# Editing a nanobody against a YdhG-like protein

The target was a bacterial YdhG-like domain-containing protein. Its binding site spanned several strands and neighboring loops, mixing aromatic side chains with basic ones.

Target sequence: MAKTNFKSVDDYLATQPQQVRDLLEQVRAIIHKALPGVEEVISYQIPAFKLDGTTVLYTAGWKKHYSLYPIGESILANLAETPLPYETSKGTIRFPLNEPVPAQLIESIAKARALESAKEKEQSAKKPKKAVKTGG

Starting nanobody: QVQLVESGGGLVQAGGSLRLSCAASGFTFSYSIGAWYRQAPGKQRELVAAIFAAGDPLYADFVKGRFTISRGNAKNTVYLQMNSLSVEDTAVYYCATDLFMGSRGGVEYWGQGTQVTVSS

Modelled complex:
Amino acid sequence: MAKTNFKSVDDYLATQPQQVRDLLEQVRAIIHKALPGVEEVISYQIPAFKLDGTTVLYTAGWKKHYSLYPIGESILANLAETPLPYETSKGTIRFPLNEPVPAQLIESIAKARALESAKEKEQSAKKPKKAVKTGG
Amino acid sequence: QVQLVESGGGLVQAGGSLRLSCAASGFTFSYSIGAWYRQAPGKQRELVAAIFAAGDPLYADFVKGRFTISRGNAKNTVYLQMNSLSVEDTAVYYCATDLFMGSRGGVEYWGQGTQVTVSS
């Protein structure tokens, strides 16, 4: 089990095995390109990518795969039109460590999540959020 | 409205066990991150364990081997089984989640906490 008090995405990635680290660095770059202005934080001790104060994606490396969270109905519909060999379950997509990073799919996921997040933010702007609470 | 209610805390002797429960309403844990944090007096809140939507668990270094995070299949509940407890585990334990499914992304919620006290 890797170090669990990460303060930055760089800290998290430095503790990953080389293969996973290289793949996640590529994913990181794709997300930044897809979402200009995206910010990085650590949440739940994994990388989180935020637009306008709202997390749109998490990434994480595991023993035999890496994952993106969450994926919604729009991405599932796109996958049905272009079947790809990626495991999806309960809002998660898993990518094998022995395949190239699917840049176009990850870009599509990031952009879809940004649109979903923007729609959610418009509705939430009419309601006060729960009191400001930092994780620490 | 999203609510998280922790239970199962209490006083236990060192070496003992407790099972914490976090019951959720207003959303389904199956499509979110479930997490336990703790905060001892005078210390910062720290992650204990998280369980991701597809069931991947993550544990803090201090927890490895002693605690198990899990989901209840039918009860919309996240559990933390804590074994081999020591005095250093004394803290308030908080359940936390983040909701991403559909149009609800990006919100972080906390329970009120449950006290765990380990006596030597």
């Amino acid at each position: 089990m890797a170090k669990t008090n990460f303060k930055s995405v760089d800290d998290y990635l430095a503790t990953q095995p080389q293969q996973v680290r290289d793949l996640l660095e590529q994913v990181r770059a794709i997300i930044h390109k897809a979402l200009p202005g995206v910010e990085e934080v650590i949440s739940y001790q994994i990388p989180a990518f935020k637009l306008d104060g709202t997390t749109v994606l998490y990434t994480a490396g595991w023993k035999k795969h890496y994952s993106l969270y969450p994926i919604g109905e729009s991405i599932l519909a796109n996958l049905a039109e272009t079947p790809l060999p990626y495991e999806t379950s309960k809002g998660t997509i898993r990518f094998p460590l022995n395949e190239p990073v699917p840049a176009q799919l990850i870009e599509s996921i990031a952009k879809a999540r940004a649109l979903e997040s923007a729609k959610e933010k418009e509705q939430s702007a009419k309601k006060p959020k729960k009191a400001v609470k930092t994780g620490g | 409205q999203v609510q998280l209610v922790e239970s199962g805390g209490g006083l236990v002797q060192a070496g003992g066990s407790l099972r914490l429960s976090c019951a959720a309403s207003g959303f389904t844990f199956s499509y979110s991150i479930g997490a336990w944090y703790r905060q001892a007096p005078g210390k910062q809140r720290e992650l204990v364990a998280a369980i991701f939507a597809a069931g991947d668990p993550l544990y803090a270094d201090f927890v490895k081997g002693r605690f198990t995070i899990s989901r209840g299949n039918a009860k919309n509940t996240v559990y933390l089984q804590m074994n081999s407890l020591s005095v250093e585990d004394t803290a308030v334990y908080y359940c936390a989640t983040d909701l991403f499914m559909g149009s609800r992304g990006g919100v972080e919620y906390w329970g009120q906490g449950t006290q765990v006290t380990v006596s030597s």

Structures and changes in binding were all predicted by computer, with nothing measured at the bench. Residues are numbered sequentially along each chain, without an antibody numbering scheme.

In the starting model, the binder's I33, A35, Y37 and L47 surrounded target Y44. Among its binding loops, CDR1 also reached target K90, CDR2 faced target W62, Y69 and R94, and CDR3 lay across target Y58 and P70. Each step edited the current lead, the best design up to that point.

## Step 1: Across all three loops

With S30->R, Y59->F, D98->T and S103->I swapped in, the binder was predicted to bind much like the starting design. In CDR3, threonine preserved D98's hydrogen bonds to target Y44 and Y58, suggesting that the negative charge was dispensable. The other edited positions only grazed the target, and the starting design remained the current lead.

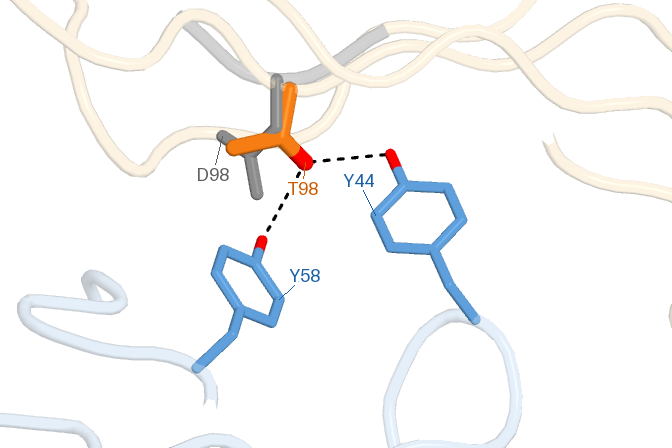
D98->T beside target Y44 and Y58, with the old side chain gray, the new one orange and target residues blue. Throughout, dashed lines are the polar contacts of just the one model drawn; the text follows the consensus of the predictions, so the two can differ.

## Step 2: Positions 54 and 100

As for A54->Q and F100->D, the modelled binder held the target more loosely. Q54 added hydrogen bonds to target S89 and R94, but aspartate gave up F100's packing against target Y58 and P70, and the binder shifted. Losing that CDR3 ring may have outweighed the new polar contacts.

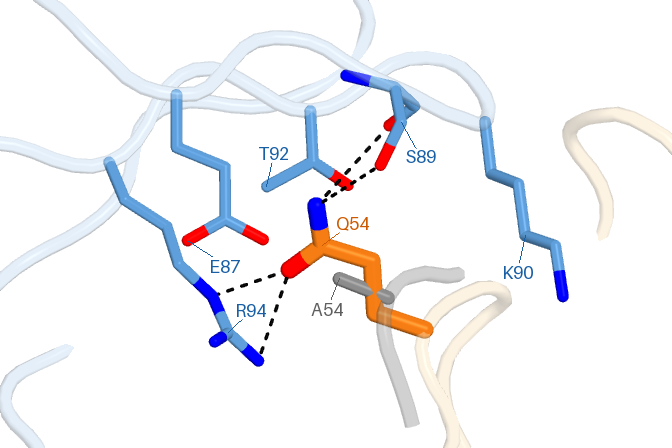
A54->Q beside target S89, T92 and R94.

## Step 3: Positions 52 and 54

Next came F52->K and A54->Y, and predicted binding worsened sharply. F52 had nestled among target Y44, I46, W62 and Y69, while A54 rested against target T92. The variant could not be placed reliably, so a buried charge at 52 and crowding at 54 were only plausible explanations.

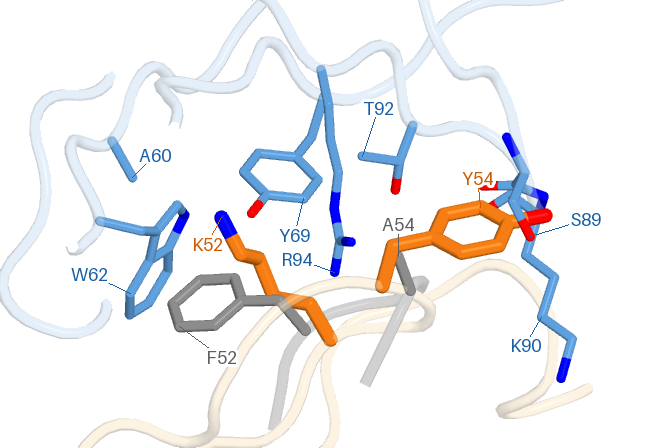
F52->K and A54->Y overlaid on the earlier pose, near target W62, Y69 and T92.

## Step 4: Positions 33, 56, 59 and 105

Swapping in I33->L, D56->Y, Y59->F and G105->H gave a much weaker predicted binder. I33 had touched target Y44 and Y58, and D56 had formed a salt bridge with target R94, which tyrosine cannot make. Either change might have mattered more than the peripheral ones at 59 and 105, but no dependable structure emerged.

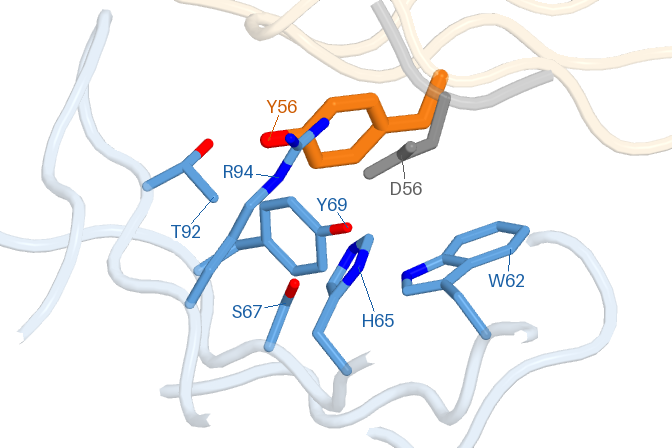
D56->Y overlaid on the earlier pose, near target W62, H65 and R94.

## Step 5: Positions 52 and 56

For F52->I and D56->M, the prediction was a far looser grip. Isoleucine still met target W62 and Y69 but lacked the ring's reach to Y44 and I46. Methionine lay against target W62 and H65 without aspartate's hydrogen bond or salt bridge. Hydrophobic character alone apparently did not satisfy this patch.

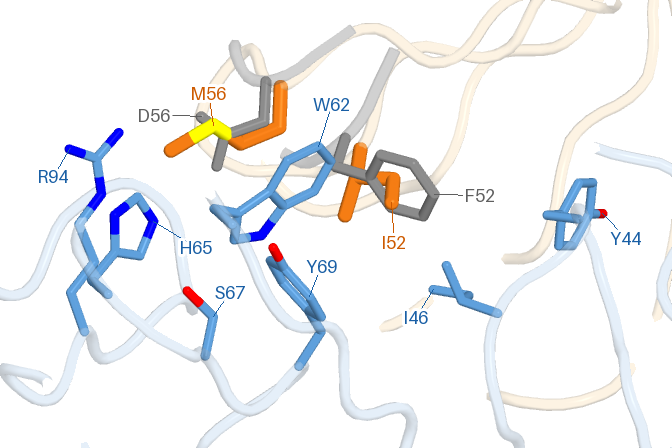
F52->I and D56->M among target Y44, I46, W62, H65, Y69 and R94.

## Step 6: Positions 102 and 104

Here the edits were G102->H and R104->Y, and predicted binding held. G102 had skimmed target R113, and R104 had no stable partner. Their replacements merely brushed target E120 and S124, suggesting that this stretch of CDR3 had room for rings but little use for them. The current lead stayed.

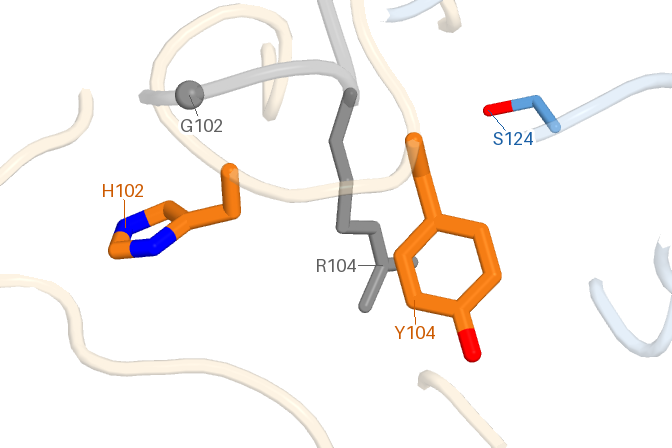
G102->H and R104->Y with target S124, the old binder overlaid on the new pose.

## Step 7: Positions 56 and 59

With D56->E and Y59->H in place, expected binding roughly matched the current lead's. Glutamate kept the contact with target W62, the hydrogen bond to H65 and the salt bridge to R94, so a longer acid seemed acceptable. Position 59 stayed at the margin near target T4. Neither edit was carried forward.

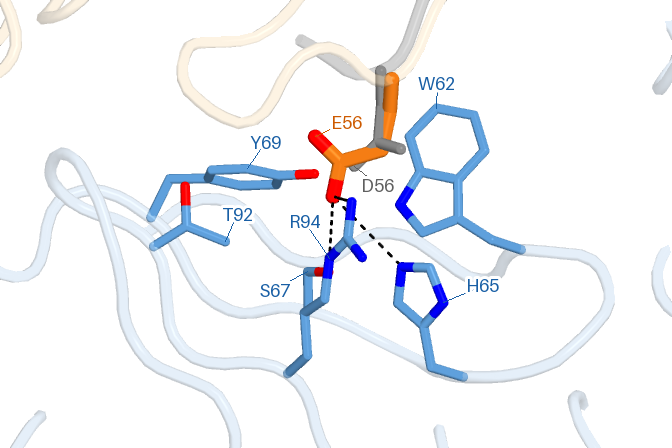
D56->E beside target W62, H65 and R94.

## Step 8: Positions 57, 59, 98 and 103

As for P57->L, Y59->W, D98->F and S103->N, the computed grip was much looser. Only D98 had been closely engaged, hydrogen bonding to target Y44 and Y58. A bulky phenylalanine may have crowded those tyrosines, though the complex was too uncertain to show it.

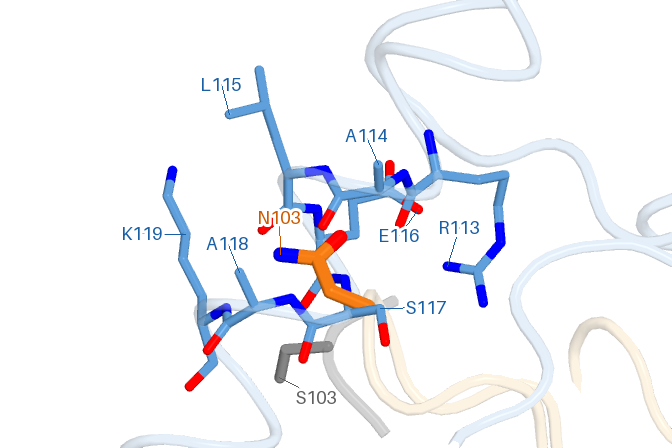
S103->N overlaid on the earlier pose, near target R113, E116 and S117.

## Step 9: Two tyrosines in CDR3

This step introduced S103->Y and G106->Y, and predicted binding worsened. Y103 remained peripheral, while Y106 turned a glancing contact with target T55 into closer packing. However, the binder moved and its F100 lost hold of target Y58 and P70, possibly trading a valuable contact for a lesser one.

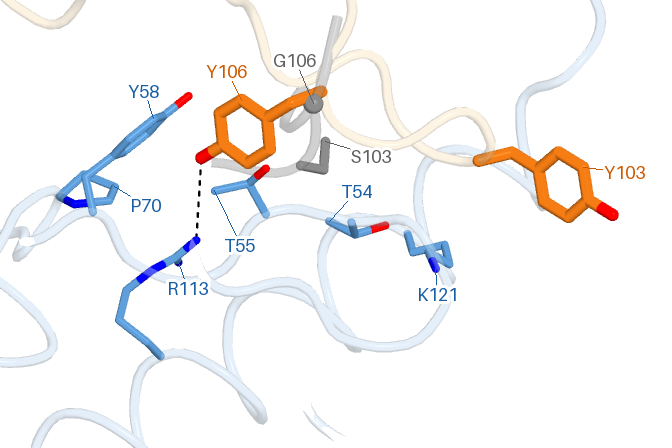
S103->Y and G106->Y near target T55, Y58, P70 and K121, the old binder overlaid on the new pose.

## Step 10: Along CDR3

Putting in D98->A, G102->R, S103->G and G105->R left a weaker binder in the prediction. Alanine dropped D98's hydrogen bond to target Y58, and binder F52 separated from target Y69. G103 gained a backbone hydrogen bond to target E120, but neither arginine found a firm partner, so the gains probably fell short of the losses.

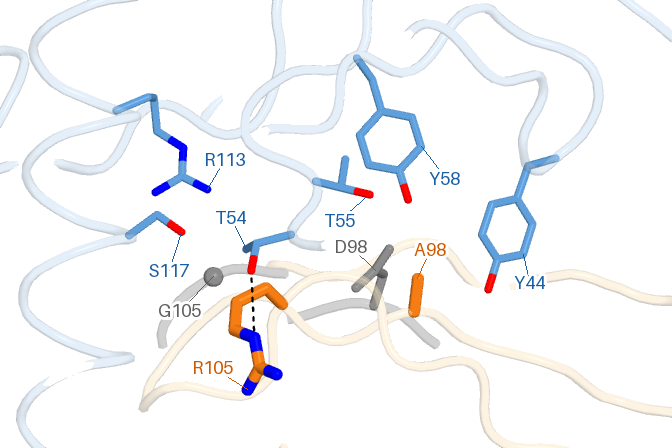
D98->A and G105->R near target Y44, T54 and Y58.

## Step 11: Positions 31, 58, 98 and 104

For Y31->S, L58->K, D98->V and R104->G, modelled binding was looser. S31 still met target K90, K58 added target Q45, and G104 grazed target E120. Valine replaced D98's hydrogen bonds with packing alone. The binder also shifted, taking its D56 away from target W62 and H65, but no single cause could be isolated.

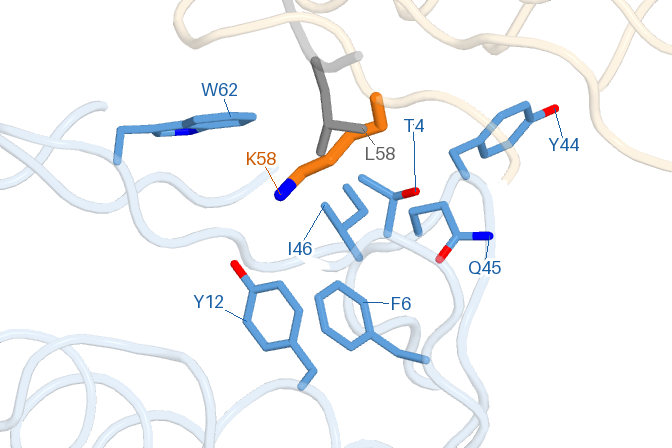
L58->K beside target Q45 and W62.

## Step 12: Positions 56 and 101

Then came D56->Y and M101->F, and predicted binding fell steeply. M101 had only skirted target P70 and I71, whereas D56 had engaged target W62, H65 and R94. No trustworthy placement was found, but the echo of step 4 cast suspicion on a large, uncharged ring at 56.

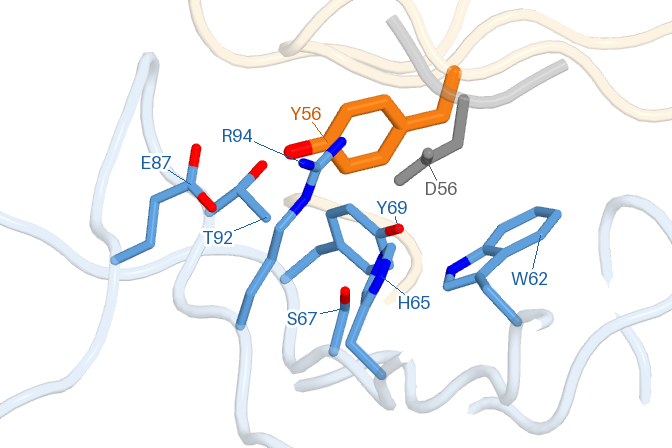
D56->Y overlaid on the earlier pose, beside target W62, H65 and R94.

## Step 13: Two aspartates

With F52->D and S103->D swapped in, the binder was expected to be far weaker. The first edit put a small, charged group into the hydrophobic patch around target I46, W62 and Y69. The second placed an acid near target E120. Both were plausible penalties, although the new contacts could not be resolved.

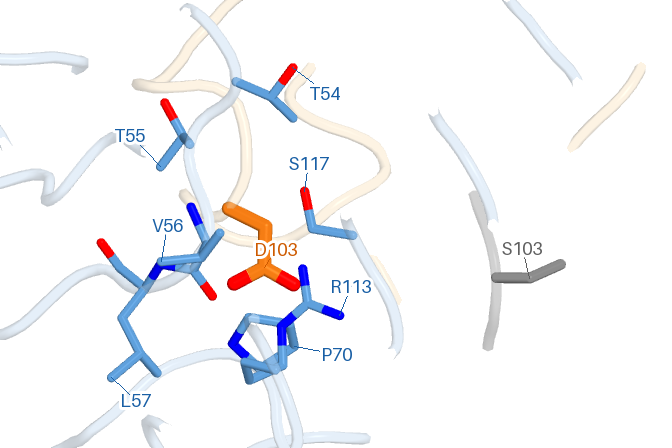
S103->D overlaid on the earlier pose, near target T55, R113 and S117.

## Step 14: Positions 101 and 102

As for M101->S and G102->R, predicted affinity stayed about level with the current lead's. Serine lost methionine's faint contacts with target P70 and I71, while position 102 went from brushing target R113 to brushing E73. Neither position seemed to bear much load, and the edits were not kept.

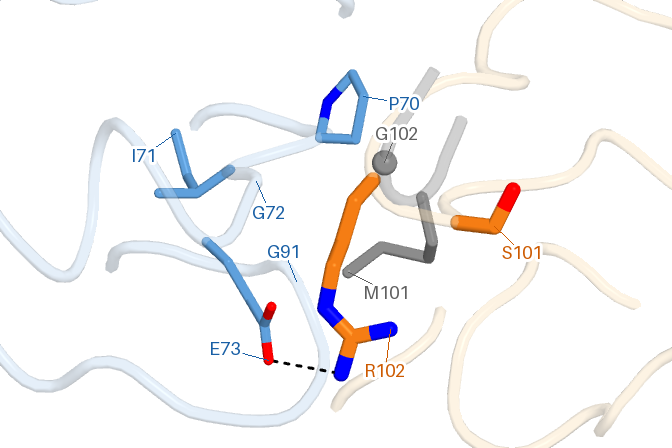
M101->S and G102->R near target P70, I71 and E73.

## Step 15: Positions 35 and 56

The edits here were A35->V and D56->P, and computed binding worsened greatly. Valine added bulk where A35 had sat against target Y44. Proline removed the acid facing target H65 and R94 and may have distorted CDR2. Without a reliable complex, these remained guesses.

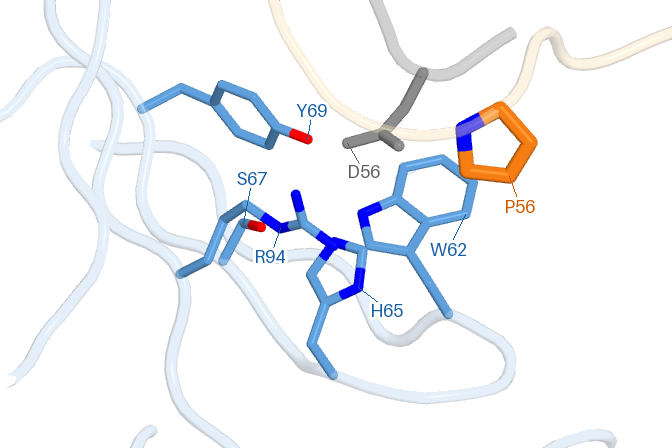
D56->P with target W62, H65 and R94.

## Step 16: Positions 53 and 105

Swapping in A53->P and G105->R produced a much stronger predicted binder, which became the current lead. Position 53 exchanged packing against target K90 for a backbone hydrogen bond to target Y69. Where G105 had grazed target T54 and T55, arginine formed salt bridges with target E116 and E120, despite the target's positive R113 nearby.

The binder shifted, gaining backbone hydrogen bonds to target H65 and T4 while its D56 lost its polar links to H65 and R94. G105->R had made no salt bridges in step 10, so any benefit probably depended on context, perhaps including a CDR2 stiffened by proline.

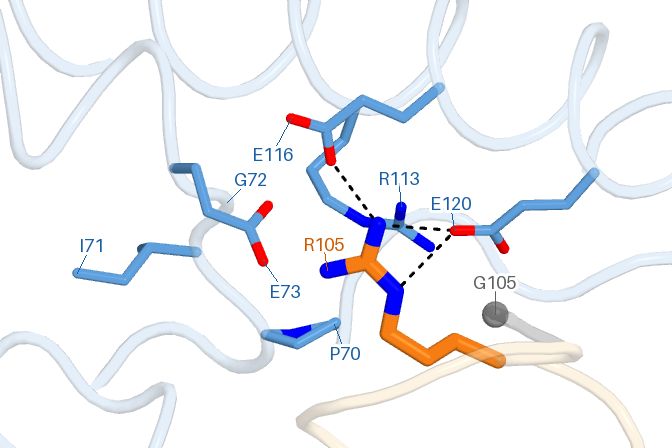
G105->R beside target R113, E116 and E120.

## Step 17: Positions 31, 54, 98 and 108

For Y31->F, A54->Q, D98->F and E108->L, predicted binding was far looser than the current lead's. F31 stayed against target K90 and Q54 hydrogen bonded to target S89 and R94, but L108 lost a hydrogen bond to target S43. F98 pressed against target Y44 and Y58, while binder I33 lost Y58 and binder A35 and Y37 lost Y44. The new ring may have displaced that established packing.

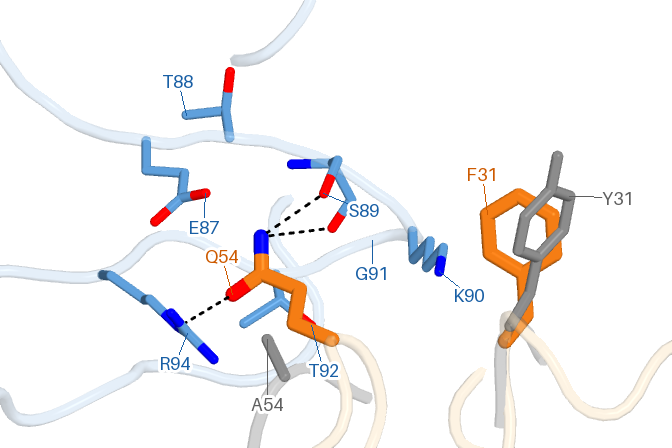
A54->Q and Y31->F near target S89, K90, G91 and R94.

## Step 18: Positions 57, 98, 103 and 104

This step brought P57->E, D98->P, S103->N and R104->G, and predicted binding improved, making this the current lead. Proline gave up D98's hydrogen bond to target Y58 but nestled against both Y44 and Y58, where a compact nonpolar ring may have fitted well. E57 only brushed target W62, as N103 and G104 did target E120. The binder moved, its F52 regaining target Y69 while leaving Y44. No edit could be credited alone.

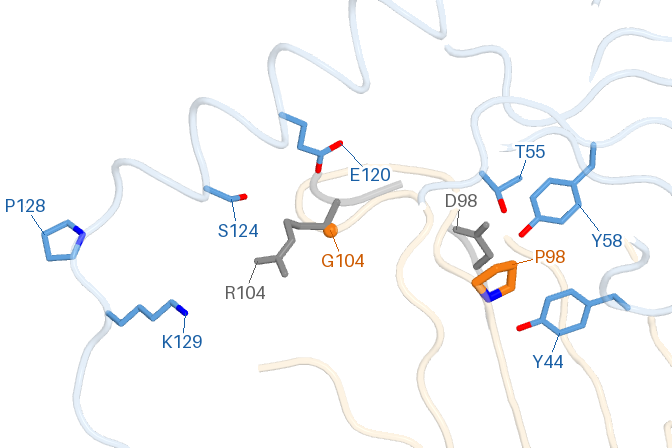
D98->P and R104->G near target Y44, Y58 and E120.

## The best design

The design from step 18 was the best overall, predicted to bind far better than the start, with a confidently modelled interface. It carried A53->P, P57->E, D98->P, S103->N, R104->G and G105->R.

Final sequence: QVQLVESGGGLVQAGGSLRLSCAASGFTFSYSIGAWYRQAPGKQRELVAAIFPAGDELYADFVKGRFTISRGNAKNTVYLQMNSLSVEDTAVYYCATPLFMGNGRGVEYWGQGTQVTVSS

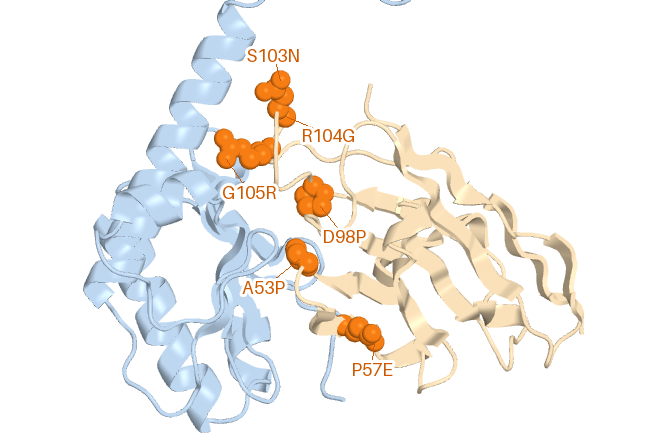
The final complex, with the target pale blue, the binder pale orange and side chains that differ from the start as orange spheres.

## What this target wants from a binder

Because edits always came in groups, these preferences are inferences. The predictions favored aromatic rings at binder positions 52, against target I46, W62 and Y69, and 100, against target Y58, Y69 and P70. They also favored keeping binder I33, A35, Y37 and L47 around target Y44. At binder position 56, either acid served, and every variant without one fared far worse, although step 16 suggested the salt bridge itself was not essential.

The strongest predicted design had compact residues at 53, 54 and 98 (proline, alanine and proline), plus arginine at 105 near target E120. Binder positions 101 to 104 appeared more permissive.

The predictions argued against replacing F52 or F100, enlarging A54, or putting phenylalanine at 98. Extra hydrogen bonds or packing were no guarantee of better predicted binding, especially when existing contacts with the target's tyrosines were lost along the way.